# Side chain by side chain: a minibinder for PRELI domain-containing protein 2

The target is PRELI domain-containing protein 2 from tetrapods, possibly a single domain of it. Its binding site spans helices, strands and loops, mixing hydrophobic side chains with charged ones.

Target sequence: MGVTVDVHQVFQYPFEQVVACFLRKYPNPMDKNVISVKTVEEKKDESTGLIYRKRIAICQNVVPEILRKVSILKVPDIQLEEESWLSLQKRNMAIRSHCLTWTQYASMREESVFRESVENPNWTEFIQTGRISITGAGFLNCILETFASTFLRQGAQKGIRIMEMLLKEQCGSPLVE

The binder has 63 residues, with a long opening loop and two helices.

Starting design: DDVDDIPFDFEEDEEFSEYFEIIKAGFRRLKRKLLRGEFTEDDLREAIAYTLRIIRYKRLSGR

The two are predicted to dock like this:
Amino acid sequence: MGVTVDVHQVFQYPFEQVVACFLRKYPNPMDKNVISVKTVEEKKDESTGLIYRKRIAICQNVVPEILRKVSILKVPDIQLEEESWLSLQKRNMAIRSHCLTWTQYASMREESVFRESVENPNWTEFIQTGRISITGAGFLNCILETFASTFLRQGAQKGIRIMEMLLKEQCGSPLVE
Amino acid sequence: DDVDDIPFDFEEDEEFSEYFEIIKAGFRRLKRKLLRGEFTEDDLREAIAYTLRIIRYKRLSGR
Repeated sequence: MGVTVDVHQVFQYPFEQVVACFLRKYPNPMDKNVISVKTVEEKKDESTGLIYRKRIAICQNVVPEILRKVSILKVPDIQLEEESWLSLQKRNMAIRSHCLTWTQYASMREESVFRESVENPNWTEFIQTGRISITGAGFLNCILETFASTFLRQGAQKGIRIMEMLLKEQCGSPLVE
Repeated sequence: DDVDDIPFDFEEDEEFSEYFEIIKAGFRRLKRKLLRGEFTEDDLREAIAYTLRIIRYKRLSGR
């Protein structure tokens, strides 16, 4: 049993601009809960131009201090692994991420795609699917999962608004043509 | 410090969300259960769920 959030957005900016803006967003110094993001692997295929990157995000453990007396909750941080495949030639970027912490209790995974829109080559389609599942979670989670879905969807919508703000600031008004 | 020592603050930087209030109340309840010797494995799972959902929200929102 878990919480799934799906997002589909079209940015009215070309692929290269959207991806450049997205990649500058990480690491984001305004994200108070992300301590650091490190690139731990990068490969470029010279024949295709495909760029693979693996990054590890180190996030603050927000469990209240008193609860960290429970040994399993006493972790120094929460680690997320992010992999990306960028092809400027094909104008496509795929991103997969998952949590490395507490894997015996939970699964947190996300897949995202940026690609040139078939409707307008000056626009970029963004598709994202994410899921958080907790093992052994029973009836207790049914109502909380509905609120959690709404909460996470609100976060995604805010992220889209921030992206549009950054695109307008860095690249000018949207391309409606 | 005490039962309200939560290491994040959404009131300064984020729009109000009813789910943040649910999370805060949940953590307070879990702290009381721990102090009373009533903490269970389901409570552990609840704490993990809250934490991962906060982290996911922050990454989704870019904050």

All structures and binding effects here are model predictions, and experiments might show something different. Each trial makes one edit to the working design, the best so far, and the edit is carried forward only if the variant ranks better.

## 1. G62W

Could G62W strengthen binding to the target?

Result: No, predicted binding stays level.

In the binder's tail, Gly62 makes a backbone hydrogen bond to target Asn28. Tryptophan bonds instead to target Lys25 and Asp31 and rests against Tyr26 and Asn28. These extra contacts bring no clear advantage, so glycine stays.

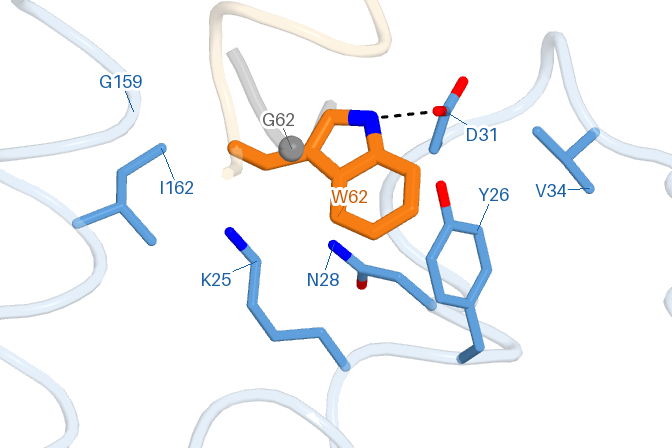
G62W, with the old side chain in gray, the new one in orange and target residues, including Lys25, Tyr26, Asn28 and Asp31, in blue. In every panel, a dashed line is a polar contact in that particular model; the text follows the consensus of the predictions, so the two can differ.

## 2. L44M

How does L44M affect recognition of the target?

Result: Modelled recognition is essentially the same.

Leu44, in the binder's second helix, sits against target Ile72, Leu73 and Tyr105. Methionine reaches the same residues, suggesting that either medium-sized hydrophobic side chain suits this patch.

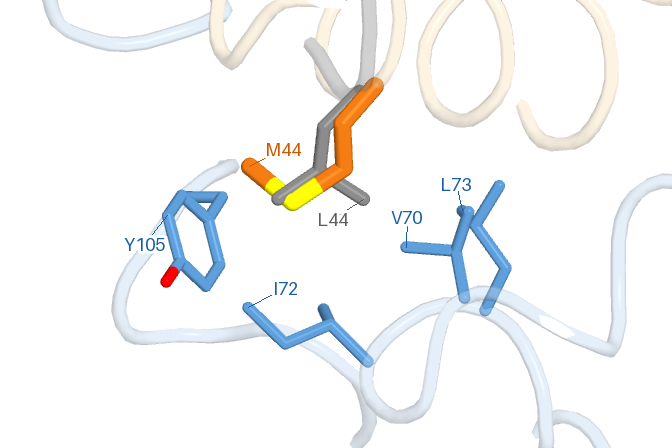
L44M beside target Val70, Ile72, Leu73 and Tyr105.

## 3. R56H

Is R56H favourable or unfavourable for binding?

Result: Neither; it is predicted to be neutral.

Binder Arg56, on the second helix, forms a salt bridge with target Glu110 and lies along Met108, Ile132 and Leu152. Histidine loses the bridge but keeps those hydrophobic neighbours, so the charge appears dispensable.

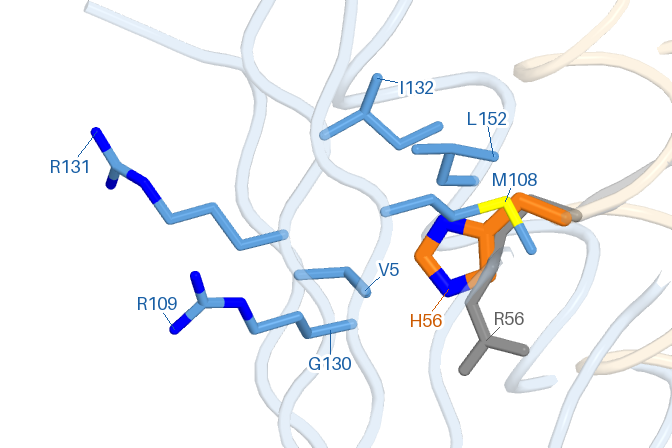
R56H among target Met108, Gly130, Ile132 and Leu152.

## 4. I48W

Could I48W boost the binder's affinity?

Result: No, predicted binding is far worse.

Ile48, on the binder's second helix, nestles among target Leu73, Trp102 and Tyr105. The variant cannot be placed reliably on the target, so its contacts are unknown. The likeliest explanation is that tryptophan's rigid rings need more room than this spot offers.

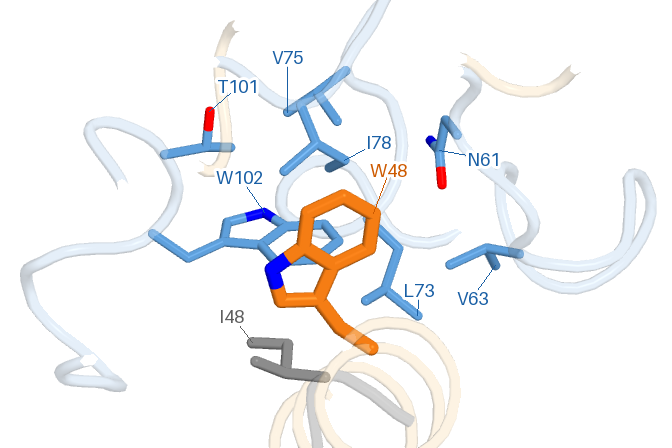
I48W laid onto the earlier design's pose, near target Val63, Leu73, Ile78 and Trp102.

## 5. D42L

What does D42L do to recognition?

Result: Predicted recognition hardly changes.

Asp42, early in the binder's second helix, has no consistent partner. Leucine reaches target Ala137 and Leu140, but this added hydrophobic contact may be too peripheral to matter.

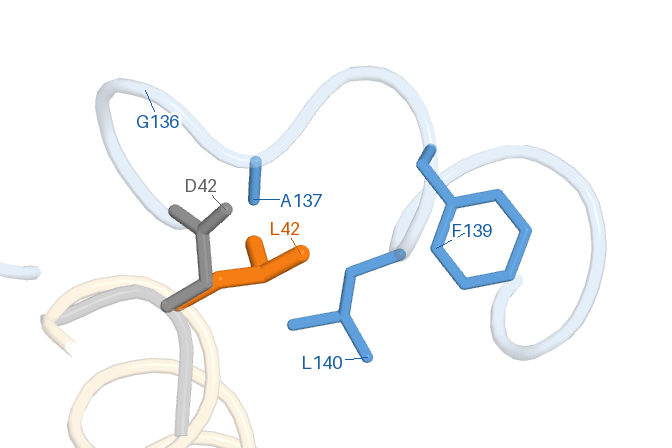
D42L near target Gly136, Ala137, Phe139 and Leu140.

## 6. T51M

Does T51M help or hinder binding?

Result: It is predicted to hinder it.

Threonine and methionine at this second-helix position both meet target Val62, Val63 and Trp102. With methionine, however, binder Ile54 loses target Val62, and binder Ile55 loses target Cys59. The longer side chain may nudge the next helical turn away.

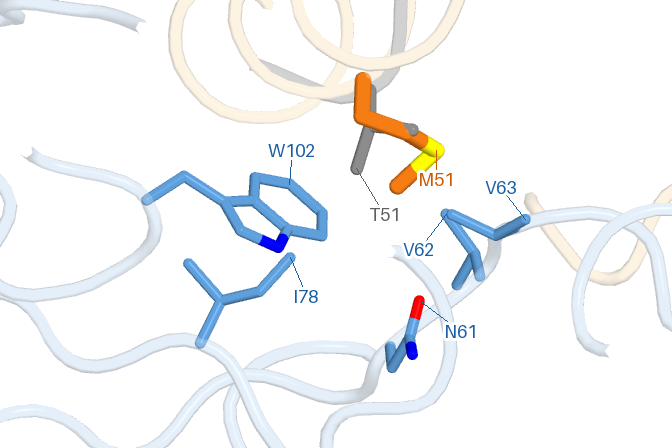
T51M against target Val62, Val63, Ile78 and Trp102.

## 7. R53I

Could R53I tighten binding?

Result: Yes, predicted binding improves.

Arg53, on the binder's second helix, touches target Ala148 and forms no salt bridge with the target. Isoleucine keeps that contact and adds target Phe151, and a nonpolar side chain probably suits this oily surface better than a charged one. Elsewhere, binder Asp13 gains a salt bridge to target Lys158. R53I joins the working design.

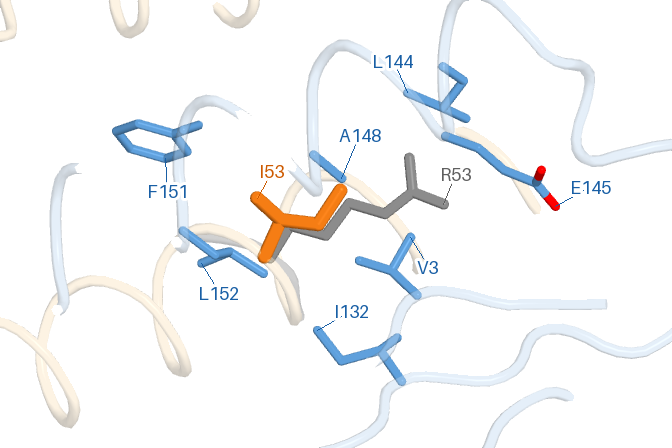
R53I facing target Leu144, Ala148, Phe151 and Leu152.

## 8. K58S

How well does the binder recognise the target with K58S?

Result: About as well as before, by prediction.

Lys58, late in the binder's second helix, leans on target Asn33. Serine hydrogen-bonds to the same residue, apparently a fair exchange for the long lysine side chain.

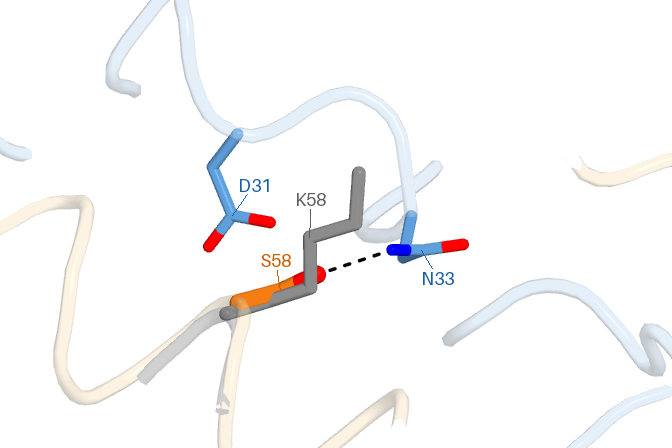
K58S beside target Asp31 and Asn33.

## 9. I48L

Is I48L favourable or unfavourable for binding?

Result: Neither; the computed effect is neutral.

Like the binder's isoleucine, leucine contacts target Leu73, Trp102 and Tyr105. Together with the tryptophan trial, this suggests that the pocket accepts different branching but not much extra bulk.

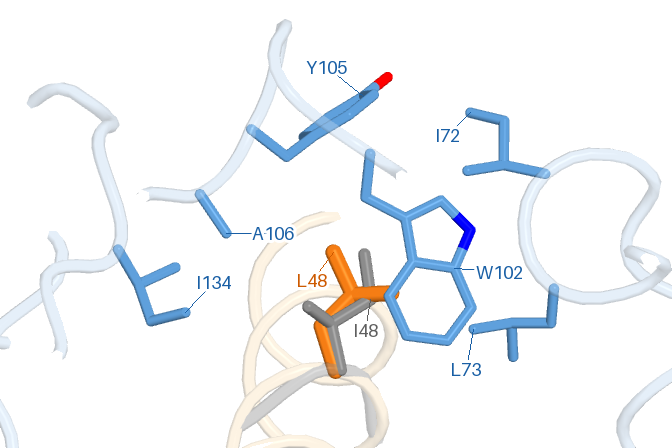
I48L among target Leu73, Trp102 and Tyr105.

## 10. I23Y

Could I23Y give the binder a firmer hold?

Result: No, it is expected to weaken binding.

Ile23, in the binder's first helix, touches target Phe147. Tyrosine also reaches target Phe151, while binder Phe16 loses its contacts with target Phe151 and Gly155. The larger, more polar ring may disturb packing that is already in place.

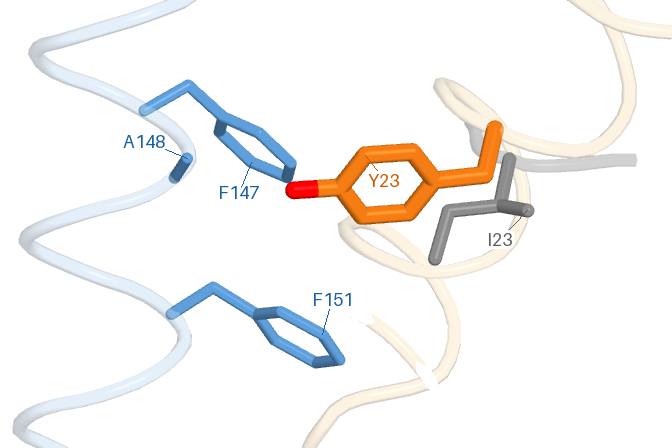
I23Y next to target Phe147, Ala148 and Phe151.

## 11. F16D

What is the effect of F16D on recognition?

Result: Modelled recognition is much the same.

Phe16, in the binder's opening loop, lies against target Phe151, Gln154, Gly155 and Lys158. Aspartate instead makes a hydrogen bond to Gln154 and a salt bridge to Lys158. This stretch of the target offers both nonpolar and polar partners, which may be why such different residues fare alike.

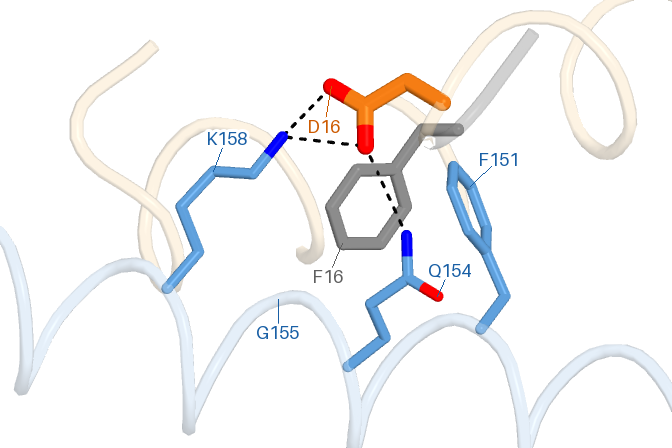
F16D alongside target Phe151, Gln154, Gly155 and Lys158.

## 12. Y19L

Does Y19L work for or against binding?

Result: Against it, according to the prediction.

Tyr19, on the binder's first helix, spans target Phe147, Thr150, Phe151 and Gln154. Leucine retains only the phenylalanines. Tyrosine's broad ring and polar tip probably cover this mixed surface better.

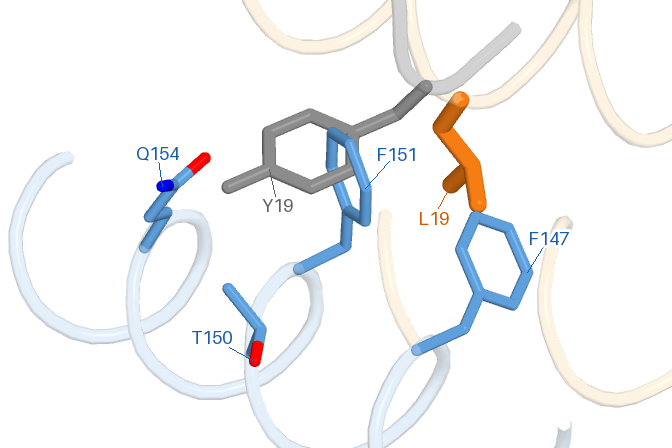
Y19L against target Phe147, Thr150, Phe151 and Gln154.

## 13. I55L

Could I55L raise affinity?

Result: No, computed binding stays level.

Ile55, on the binder's second helix, contacts target Ile78 and Met108. Leucine keeps Met108 and trades Ile78 for target Cys59 and Leu80, seemingly an equivalent way to fill this hydrophobic space.

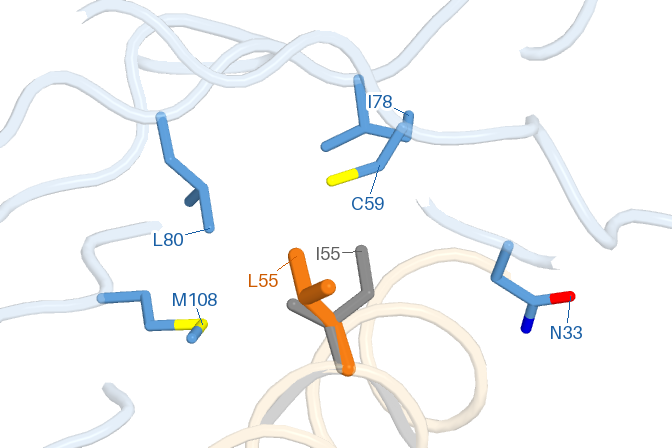
I55L among target Cys59, Ile78, Leu80 and Met108.

## 14. K31A

How does K31A affect recognition?

Result: Predicted recognition improves.

Lys31, in the binder's first helix, touches target Ile66, while the smaller alanine touches both Ile66 and Leu67. The opening loop gains contacts too: binder Ile6 and Phe8 meet target Ile66 and Pro64, respectively, and the backbone of binder Asp9 hydrogen-bonds to target Gln60. Removing a long, charged side chain may let helix and loop settle around this hydrophobic patch. K31A joins R53I in the working design.

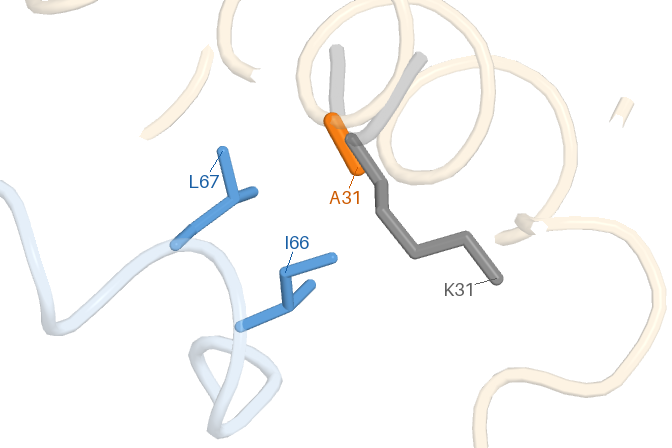
K31A beside target Ile66 and Leu67.

## 15. D13L

Is D13L favourable or unfavourable for binding?

Result: It is predicted to be unfavourable.

Asp13, in the binder's opening loop, forms a salt bridge with target Lys158. Leucine cannot pair with that charge and only grazes the lysine. The bond from binder Asp9 to target Gln60 also disappears, so the bridge may help hold the loop in place.

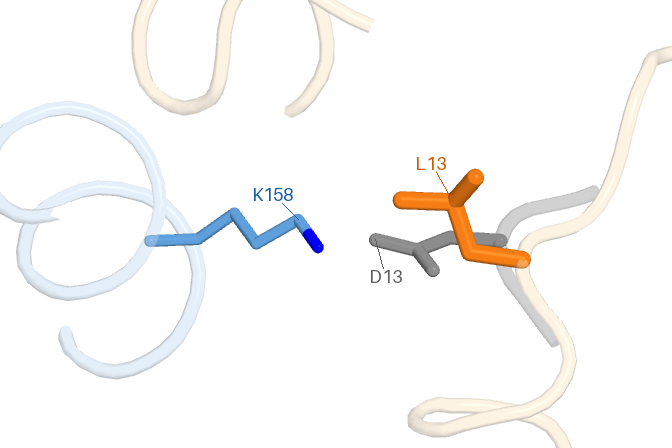
D13L near target Lys158.

## 16. R45L

Could R45L boost binding?

Result: No, binding is expected to stay about the same.

Arg45, on the binder's second helix, contacts target Tyr105, Ile134 and Phe139 and hydrogen-bonds to the backbone of Thr135. Leucine keeps only Tyr105 and Ile134, suggesting that arginine's longer reach adds little overall.

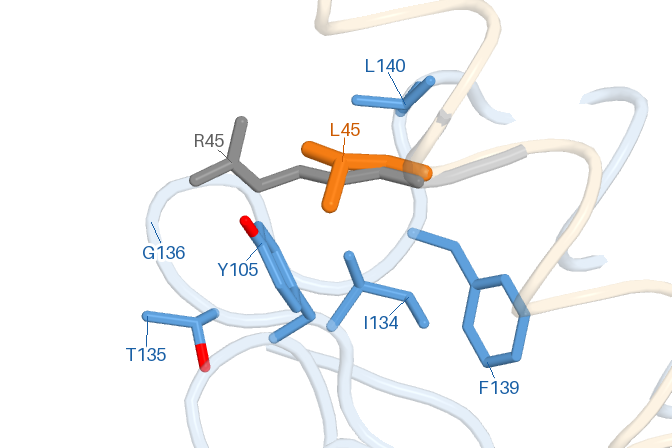
R45L near target Tyr105, Ile134, Thr135 and Phe139.

## 17. F27M

What does F27M mean for recognition?

Result: Predicted recognition is essentially unchanged.

Phe27, on the binder's first helix, rests on target Val63, Pro64 and Leu67, whereas methionine retains only Pro64. The contacts do not explain why this loss is tolerated.

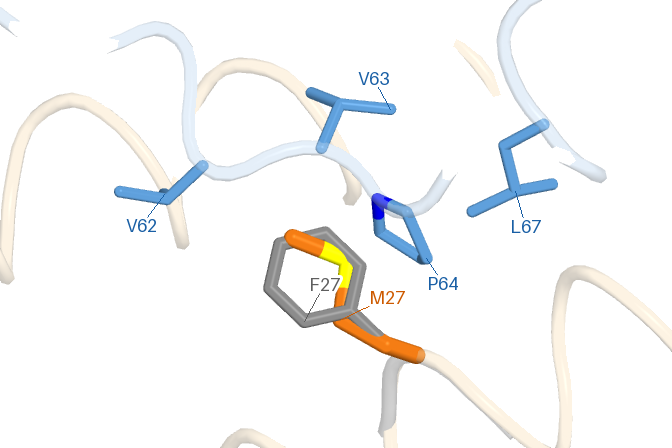
F27M facing target Val62, Val63, Pro64 and Leu67.

## 18. R56F

Does R56F help or hinder binding?

Result: Neither; the modelled effect is neutral.

Replacing binder Arg56 removes its salt bridge to target Glu110 and its hydrogen bond to Gln128. Phenylalanine keeps target Ile132 and Leu152 and spreads over the strand from Met108 to Glu110. As with histidine, ring packing may make up for the lost polar bonds.

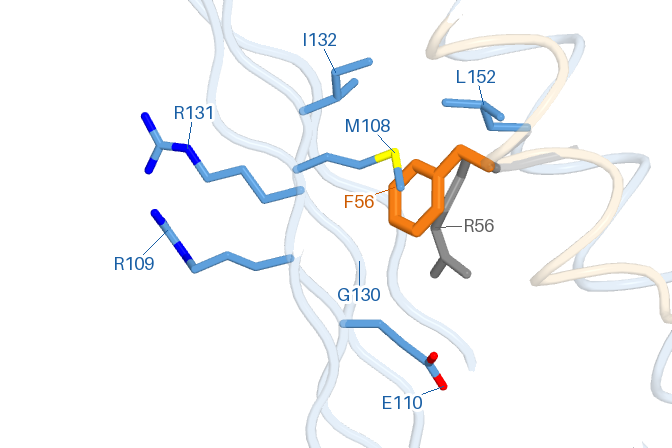
R56F over target Met108, Glu110, Ile132 and Leu152.

## What this target wants from a binder

The best design in the series carries R53I and K31A. Its predicted binding ranks far above that of the starting design, and its interface is modelled with confidence.

Final design: DDVDDIPFDFEEDEEFSEYFEIIKAGFRRLARKLLRGEFTEDDLREAIAYTLIIIRYKRLSGR

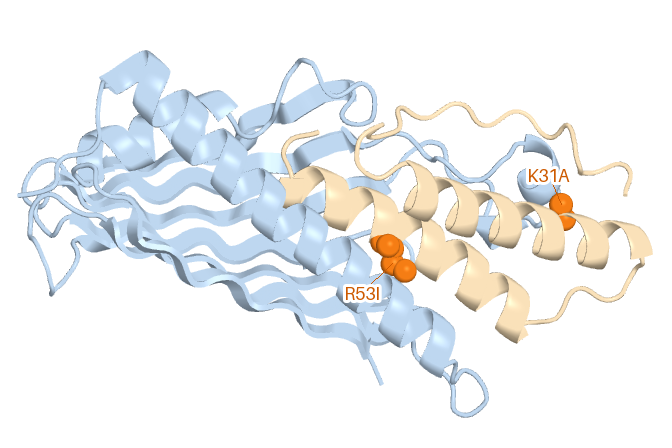
The final complex, with the target in pale blue, the binder in pale orange and the side chains changed by K31A and R53I as orange spheres.

The binder's second helix supplies much of the interface. The predictions favour a medium-sized hydrophobic residue at position 48, against target Trp102 and Tyr105, and compact threonine over methionine at 51. At 53 they prefer isoleucine to arginine, facing target Ala148 and Phe151. Binder positions 44 and 55 accept similar hydrophobic replacements, while 56 takes arginine, histidine or phenylalanine, all of which reach target Ile132 and Leu152.

On the first helix, the predictions favour tyrosine at 19 and isoleucine at 23 along the target's Phe147 and Phe151, and small, nonpolar alanine at 31 beside target Ile66 and Leu67. In the opening loop, they favour a negative charge at 13 to pair with target Lys158, while binder position 16 can be aromatic or acidic.

The changes to avoid, by these predictions, are extra bulk at binder positions 23, 51 and above all 48, and leucine in place of the binder's Tyr19 or Asp13. Added contacts alone, as at 42 and 62, bring no predicted gain. The favoured designs put nonpolar side chains of fitting size on the hydrophobic patches and keep the loop's charge pair with target Lys158.